The target is a glycosyl hydrolase family 98 putative carbohydrate-binding module domain-containing protein from an unclassified Pseudomonas.

Target sequence: MNTKLIDETTFDEEEWNGWYADSAYPMEIVKQGSRYYAQPGPTSPSAIAVLTKHFSLKHGEEHLFQLRYKATVDAWYTLYFDQRTLTSVELKKTSEATISVPFKLVESEGGPGSLRIQIQPPPDSRNDAVAIDTLYLAAVSR

Starting minibinder: NKILDEFLSDPNKRKFFKFLVKLYKKYSPETFKKYAYQVLVNNFIFSKELAEEIVKLLYEKIKSLQ

Modelled complex:
């Protein structure tokens, strides 16, 4: 089993690496110790995190998307390719975890498209309730 | 209920239902309903009107399971 890296975003040096926020929910990158985290910004009306990045991926090829995060609350995580839900699951409170989503695009989805992550903590959550450390995308071959 | 049955026919929405069951005991009814509504509109892309109806149905269903 081989993995071919397509994209890795660590937010180091406050670099977004092409991920962008929904204008309704501004995001920021913060440094905590030696690590950088993407999280809802202080001006955001909510602790909802939405990030999108455009990719050109092959249909029929296995892919793996990973989210590395920390969280002081349980939250709801959804990953989309374009308008299709790839996963929609709980993120449990944790000091650090990685959640992995294997997926394969159908024929109509090959080529240009987008991945979108959306994390919804409870409404009274602090802006730093869920903080994203790494976004990782790879192709997986047999 | 037809609306609720259709909602729960989707695996991801069933997972969300199970998460809401956990959330029901942690928060006031007001906070629970607000959060459920926000996820339905923002994550599942329901219209506001349909989301309000689904929240009512989910709340009553979960309440009945207690």

Every structure and binding outcome here comes from computation, and none has been measured.

The first design makes the binder edit N42M, in helix 3. Judged against the running best, for now the starting sequence, it confers greatly improved predicted binding. With asparagine, the model finds no convincing placement for the binder. With methionine, it settles: the side chain lies against the target's Y25, I48 and Q120, and the backbone hydrogen-bonds to Q118. A flexible, nonpolar chain probably suits the greasy surface of Y25 and I48. The edit is carried forward.

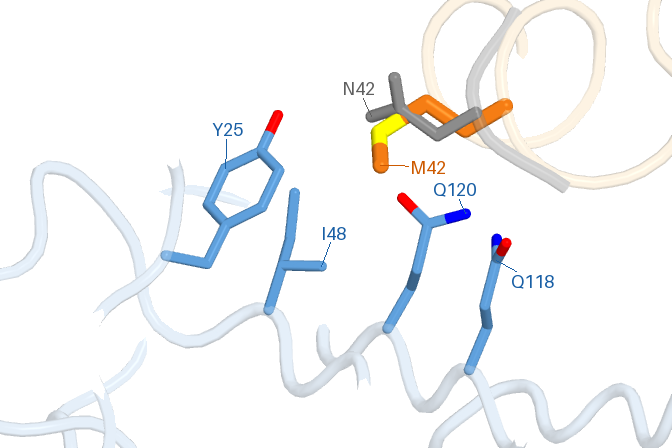
N42M beside target Y25, I48, Q118 and Q120, with the old side chain gray, the new one orange and target residues blue. Here and below, any dashes link polar atoms that lie close in one sampled model; the text goes by what most predictions agree on, which may be fewer bonds.

Next, M42E is computed against the running best, and the outcome is strongly negative for binding. Glutamate hydrogen-bonds to target Y25 and Q118 but gives up methionine's nonpolar contacts, and binder Y35 loses its bond to the target's W76 backbone. New contacts around target P122 and P123 do not make up for this. A charge seems costly beside I48, and M42 stays.

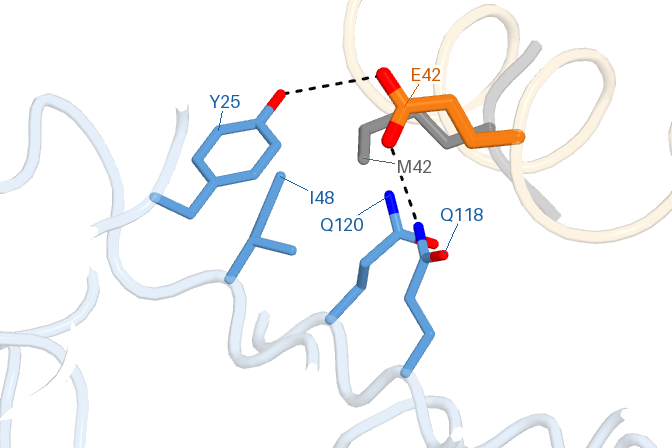
M42E with target Y25, I48, Q118 and Q120.

One would expect the N43Q variant, one residue along, to bind more tightly than the running best. Asparagine already hydrogen-bonds to target T78, Q118 and Q120, and through its backbone to Y80. Glutamine trades the Q118 bond for close packing, keeps the rest, and adds bonds to the backbone of W76 and T78. Binder K15 also picks up the target's S88 backbone. Better-satisfied polar groups along these strands plausibly explain the gain, and Q43 is adopted.

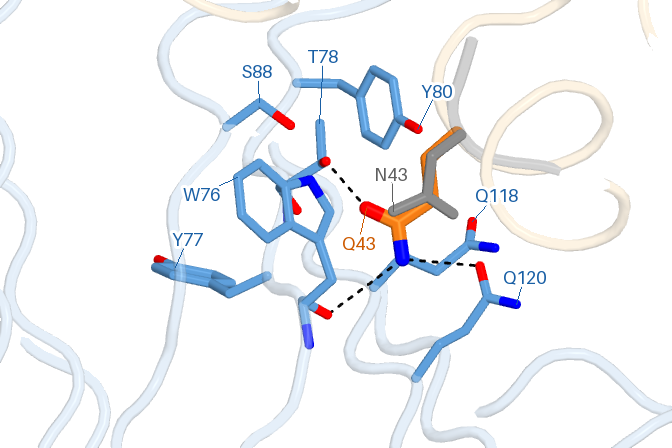
N43Q with target W76, T78, Y80, Q118 and Q120.

Q38I, also in helix 3, confers sharply diminished predicted binding relative to the running best. Glutamine only grazes target Q120 and P123, whereas isoleucine rests against Q120. However, binder K15 loses its hold on S88 and V89, and Q43 its bond to the T78 backbone. The branched side chain may nudge the binder out of register, so Q38 is retained.

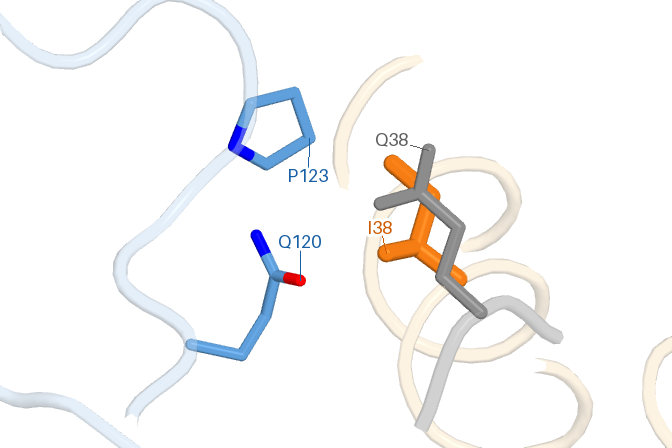
Q38I with target Q120 and P123.

For M42N, which restores the original residue alongside Q43, the computed outcome against the running best is negative. Asparagine makes a backbone hydrogen bond to target Q118, but the contacts with Y25 and I48 disappear, as does binder K15's contact with V89. This again suggests that position 42 needs nonpolar bulk, and methionine remains.

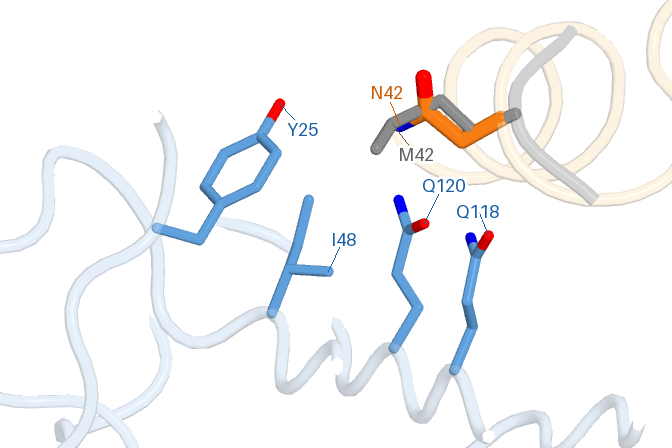
M42N with target Y25, I48, Q118 and Q120.

In helix 2, F19L would be expected to bind far more weakly than the running best. The phenylalanine ring lies across target D74, A75, W76 and E90, and with leucine no reliable complex is predicted. Hydrophobicity alone is apparently insufficient where a broad, flat ring covered the surface. F19 is kept.

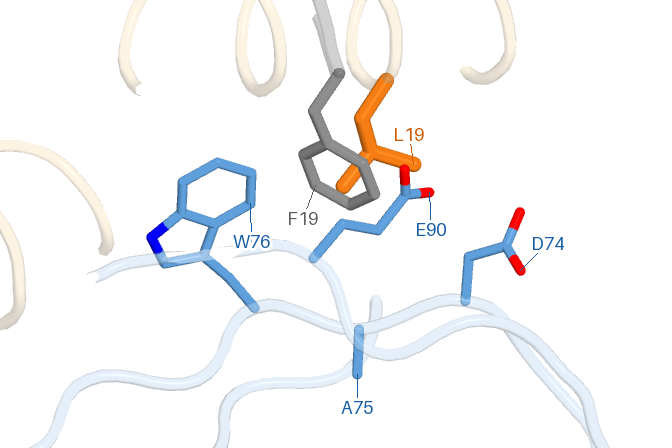
F19L with target D74, A75, W76 and E90.

Back in helix 3, Q43P confers much poorer modelled binding than the running best. Glutamine's hydrogen bonds vanish, leaving proline against target Y80, and the binder shifts. It gains contacts at P122 and P123, but loses those from its K15 and the salt bridge from its K26 to target D74. Proline cannot donate a hydrogen bond and probably distorts the helix too. The edit is dropped.

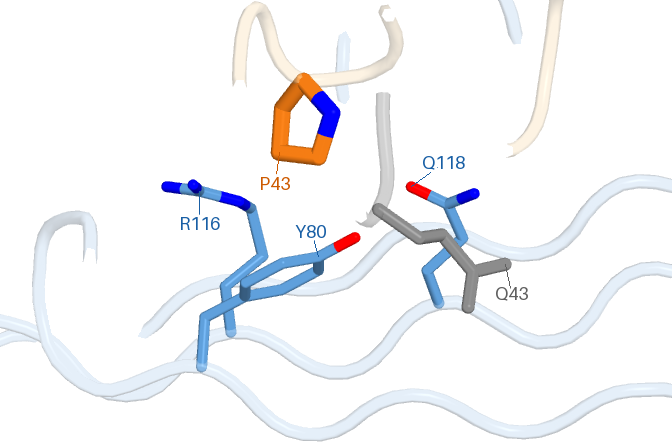
Q43P with target Y80, R116 and Q118, the old binder laid onto the new pose.

Y35R, in the same helix, computes as strongly negative for binding against the running best. Tyrosine hydrogen-bonds to the backbone of target W76 and Q120 while lying along the stretch from Q120 to P123. With arginine, the prediction no longer places the binder with confidence. Aromatic rings sit well against prolines, and a flexible, charged chain presumably cannot reproduce that fit. Y35 stays.

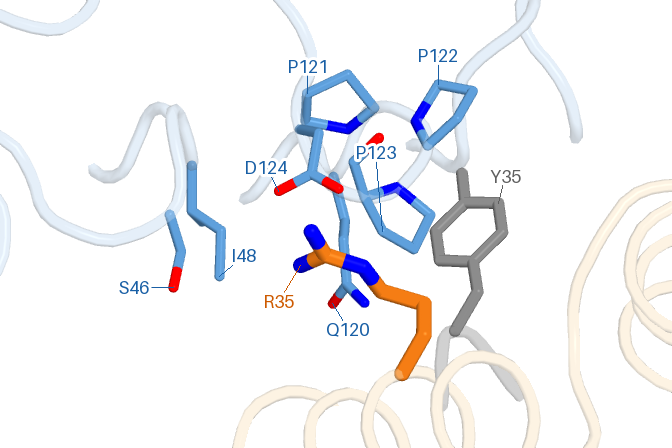
Y35R with target I48, Q120, P121, P122 and P123.

One would expect K15H, in helix 2, to bind much more weakly than the running best. Lysine stretches along target V89 and hydrogen-bonds to the S88 backbone, while histidine merely brushes W76. The shorter, stiffer side chain probably cannot reach that strand, so lysine is retained.

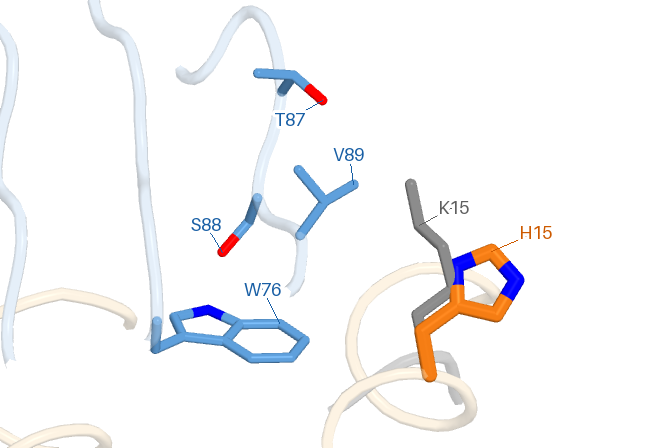
K15H with target W76, S88 and V89.

Judged against the running best, I45F, in the loop after helix 3, confers improved predicted binding. Isoleucine has no lasting contact with the target, but phenylalanine meets Y80. Pairing the aromatic rings likely extends the interface, and F45 joins the running best.

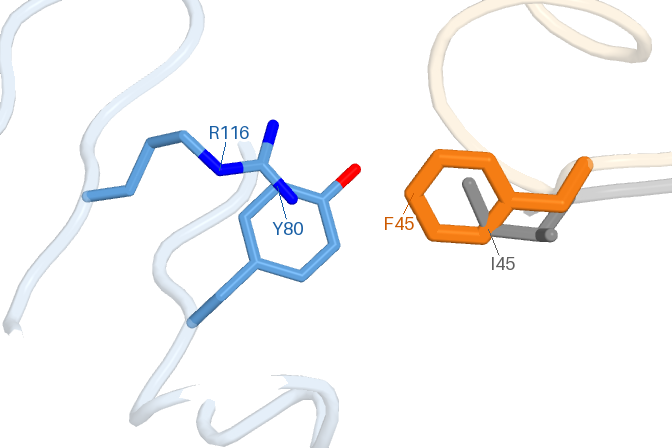
I45F with target Y80 and R116.

Next door, the computed outcome for F44L is heavily negative against the running best. Phenylalanine sits against target S88, while leucine hardly reaches Y80. Binder K15 also lets go of S88 and V89, and binder V39 of W76. These wider losses suggest that the ring props up its neighbours, and F44 stays.

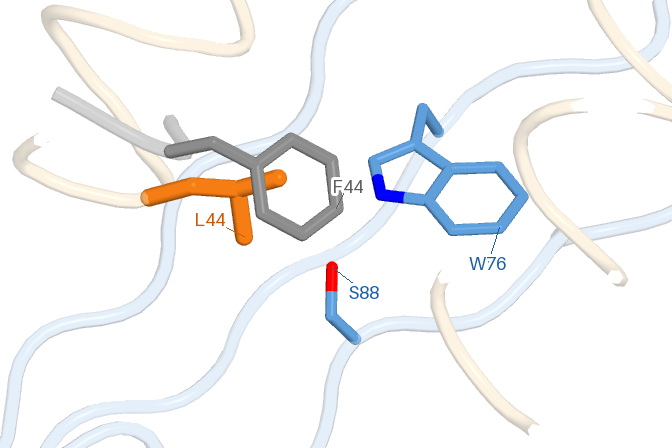
F44L with target W76 and S88.

The F16K variant, in helix 2, is expected to bind far less tightly than the running best. Phenylalanine presses against target W76, and with lysine there is no dependable binding mode. A charged amine is probably a poor replacement for a ring that shields the tryptophan from water. The edit is discarded.

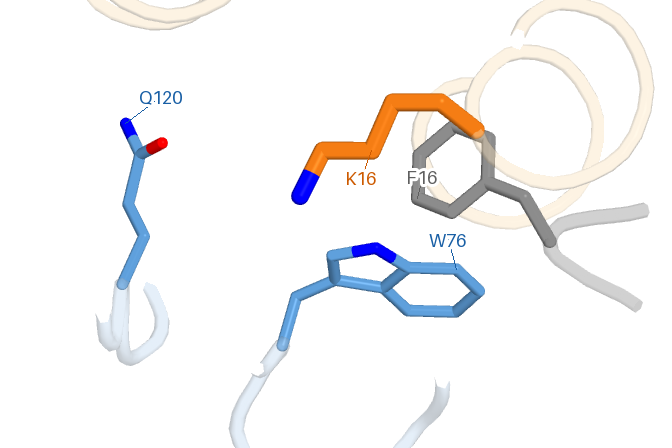
F16K with target W76 and Q120.

F16E, with the opposite charge, confers greatly diminished predicted binding compared with the running best. Again the ring contact with target W76 is removed, and the placement becomes uncertain. Since both charges fare badly, losing the nonpolar ring is the likelier cause, and F16 remains.

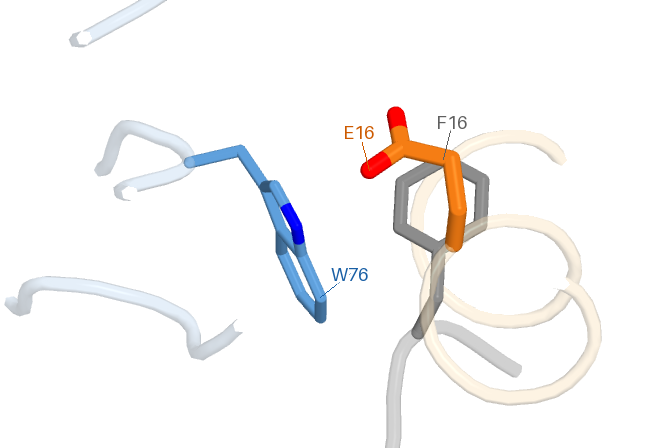
F16E with target W76.

Earlier in helix 2, K13Q computes as positive for binding against the running best. Neither residue holds a persistent contact with the target, although binder F44 now meets W76. The effect may be indirect, and the contacts do not really explain it. Q13 is carried forward.

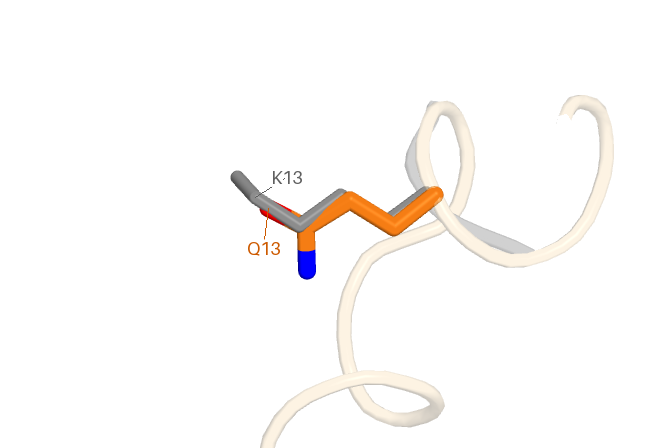
K13Q, with no target residue near enough to be drawn.

One would expect Q43S to bind about as tightly as the running best. Serine gives up glutamine's bonds to target W76 and T78, but hydrogen-bonds to Q118 and Q120 and keeps the backbone link to Y80. The backbones of binder Q38 and M42 gain bonds to Q120 and Q118, respectively. A rearranged polar network seems to compensate, but with no clear gain, Q43 stays.

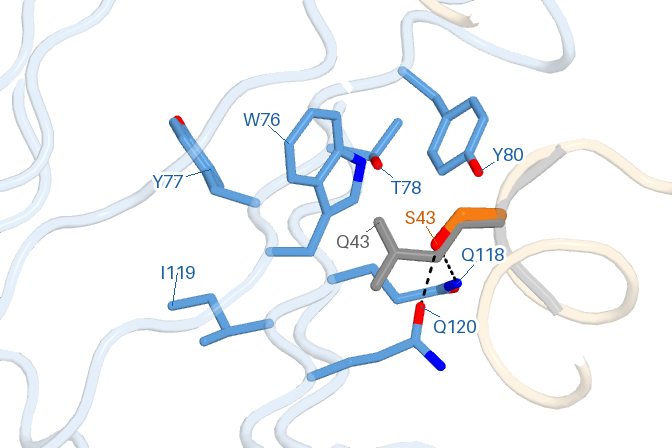
Q43S with target W76, T78, Y80, Q118 and Q120.

Set against the running best, Q43L confers much weaker predicted binding. Leucine fits against target T78, Q118 and Q120 and preserves the backbone bond to Y80, but its side chain cannot hydrogen-bond. Binder F44 also leaves W76, while binder T31 gains a contact with P123. Covering polar groups without giving them partners is the probable penalty, and the edit is rejected.

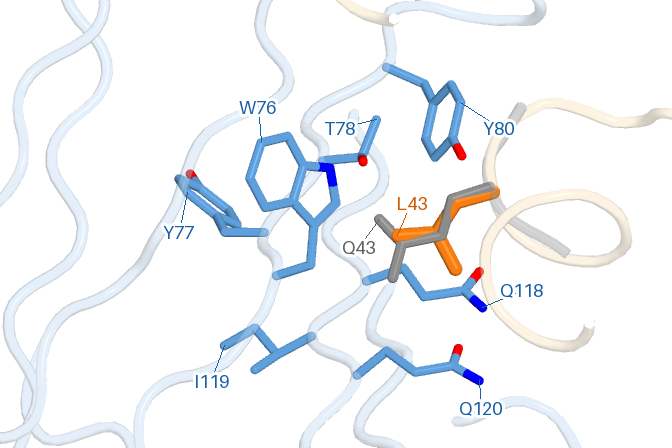
Q43L with target W76, T78, Y80, Q118 and Q120.

The best design overall is K13Q/N42M/N43Q/I45F, which has a confidently modelled interface and is predicted to bind far better than the start.

Final sequence: NKILDEFLSDPNQRKFFKFLVKLYKKYSPETFKKYAYQVLVMQFFFSKELAEEIVKLLYEKIKSLQ

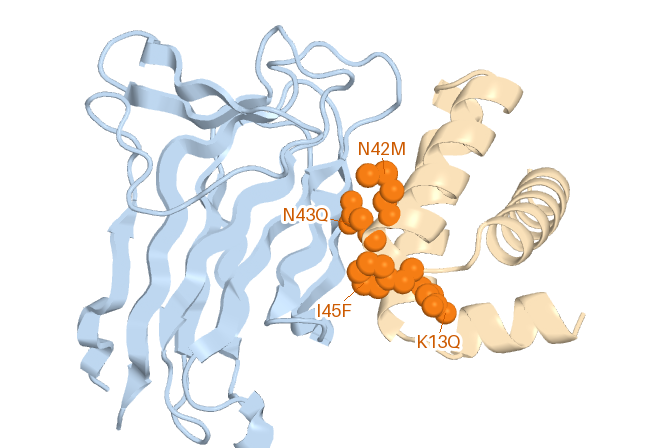
The final complex, with the target pale blue, the binder pale orange and side chains that differ from the start as orange spheres.

Against this target, the predictions favor aromatic side chains around a polar centre, presented mainly by helices 2 and 3. They favor phenylalanines at binder positions 16, 19 and 44 around target W76, another at 45 against Y80, and tyrosine at 35 along Q120 to P123. Position 42 does best with nonpolar methionine against Y25 and I48. Position 43 needs a hydrogen-bonding side chain among target T78, Q118 and Q120, with glutamine and serine about equal and asparagine behind glutamine. Lysine is favored at 15 for its reach to S88 and V89, and glutamine at 13 and 38 despite little or no direct contact. Binder K22 and K26 form salt bridges to target D74, and K22 also to E90, though neither was edited.

The predictions argue against charges at 16, 35 or 42, shrinking F19 or F44 to leucine, histidine at 15, isoleucine at 38, and leucine or proline at 43. A new contact is no guarantee of better predicted binding when it comes at the expense of the surrounding ones.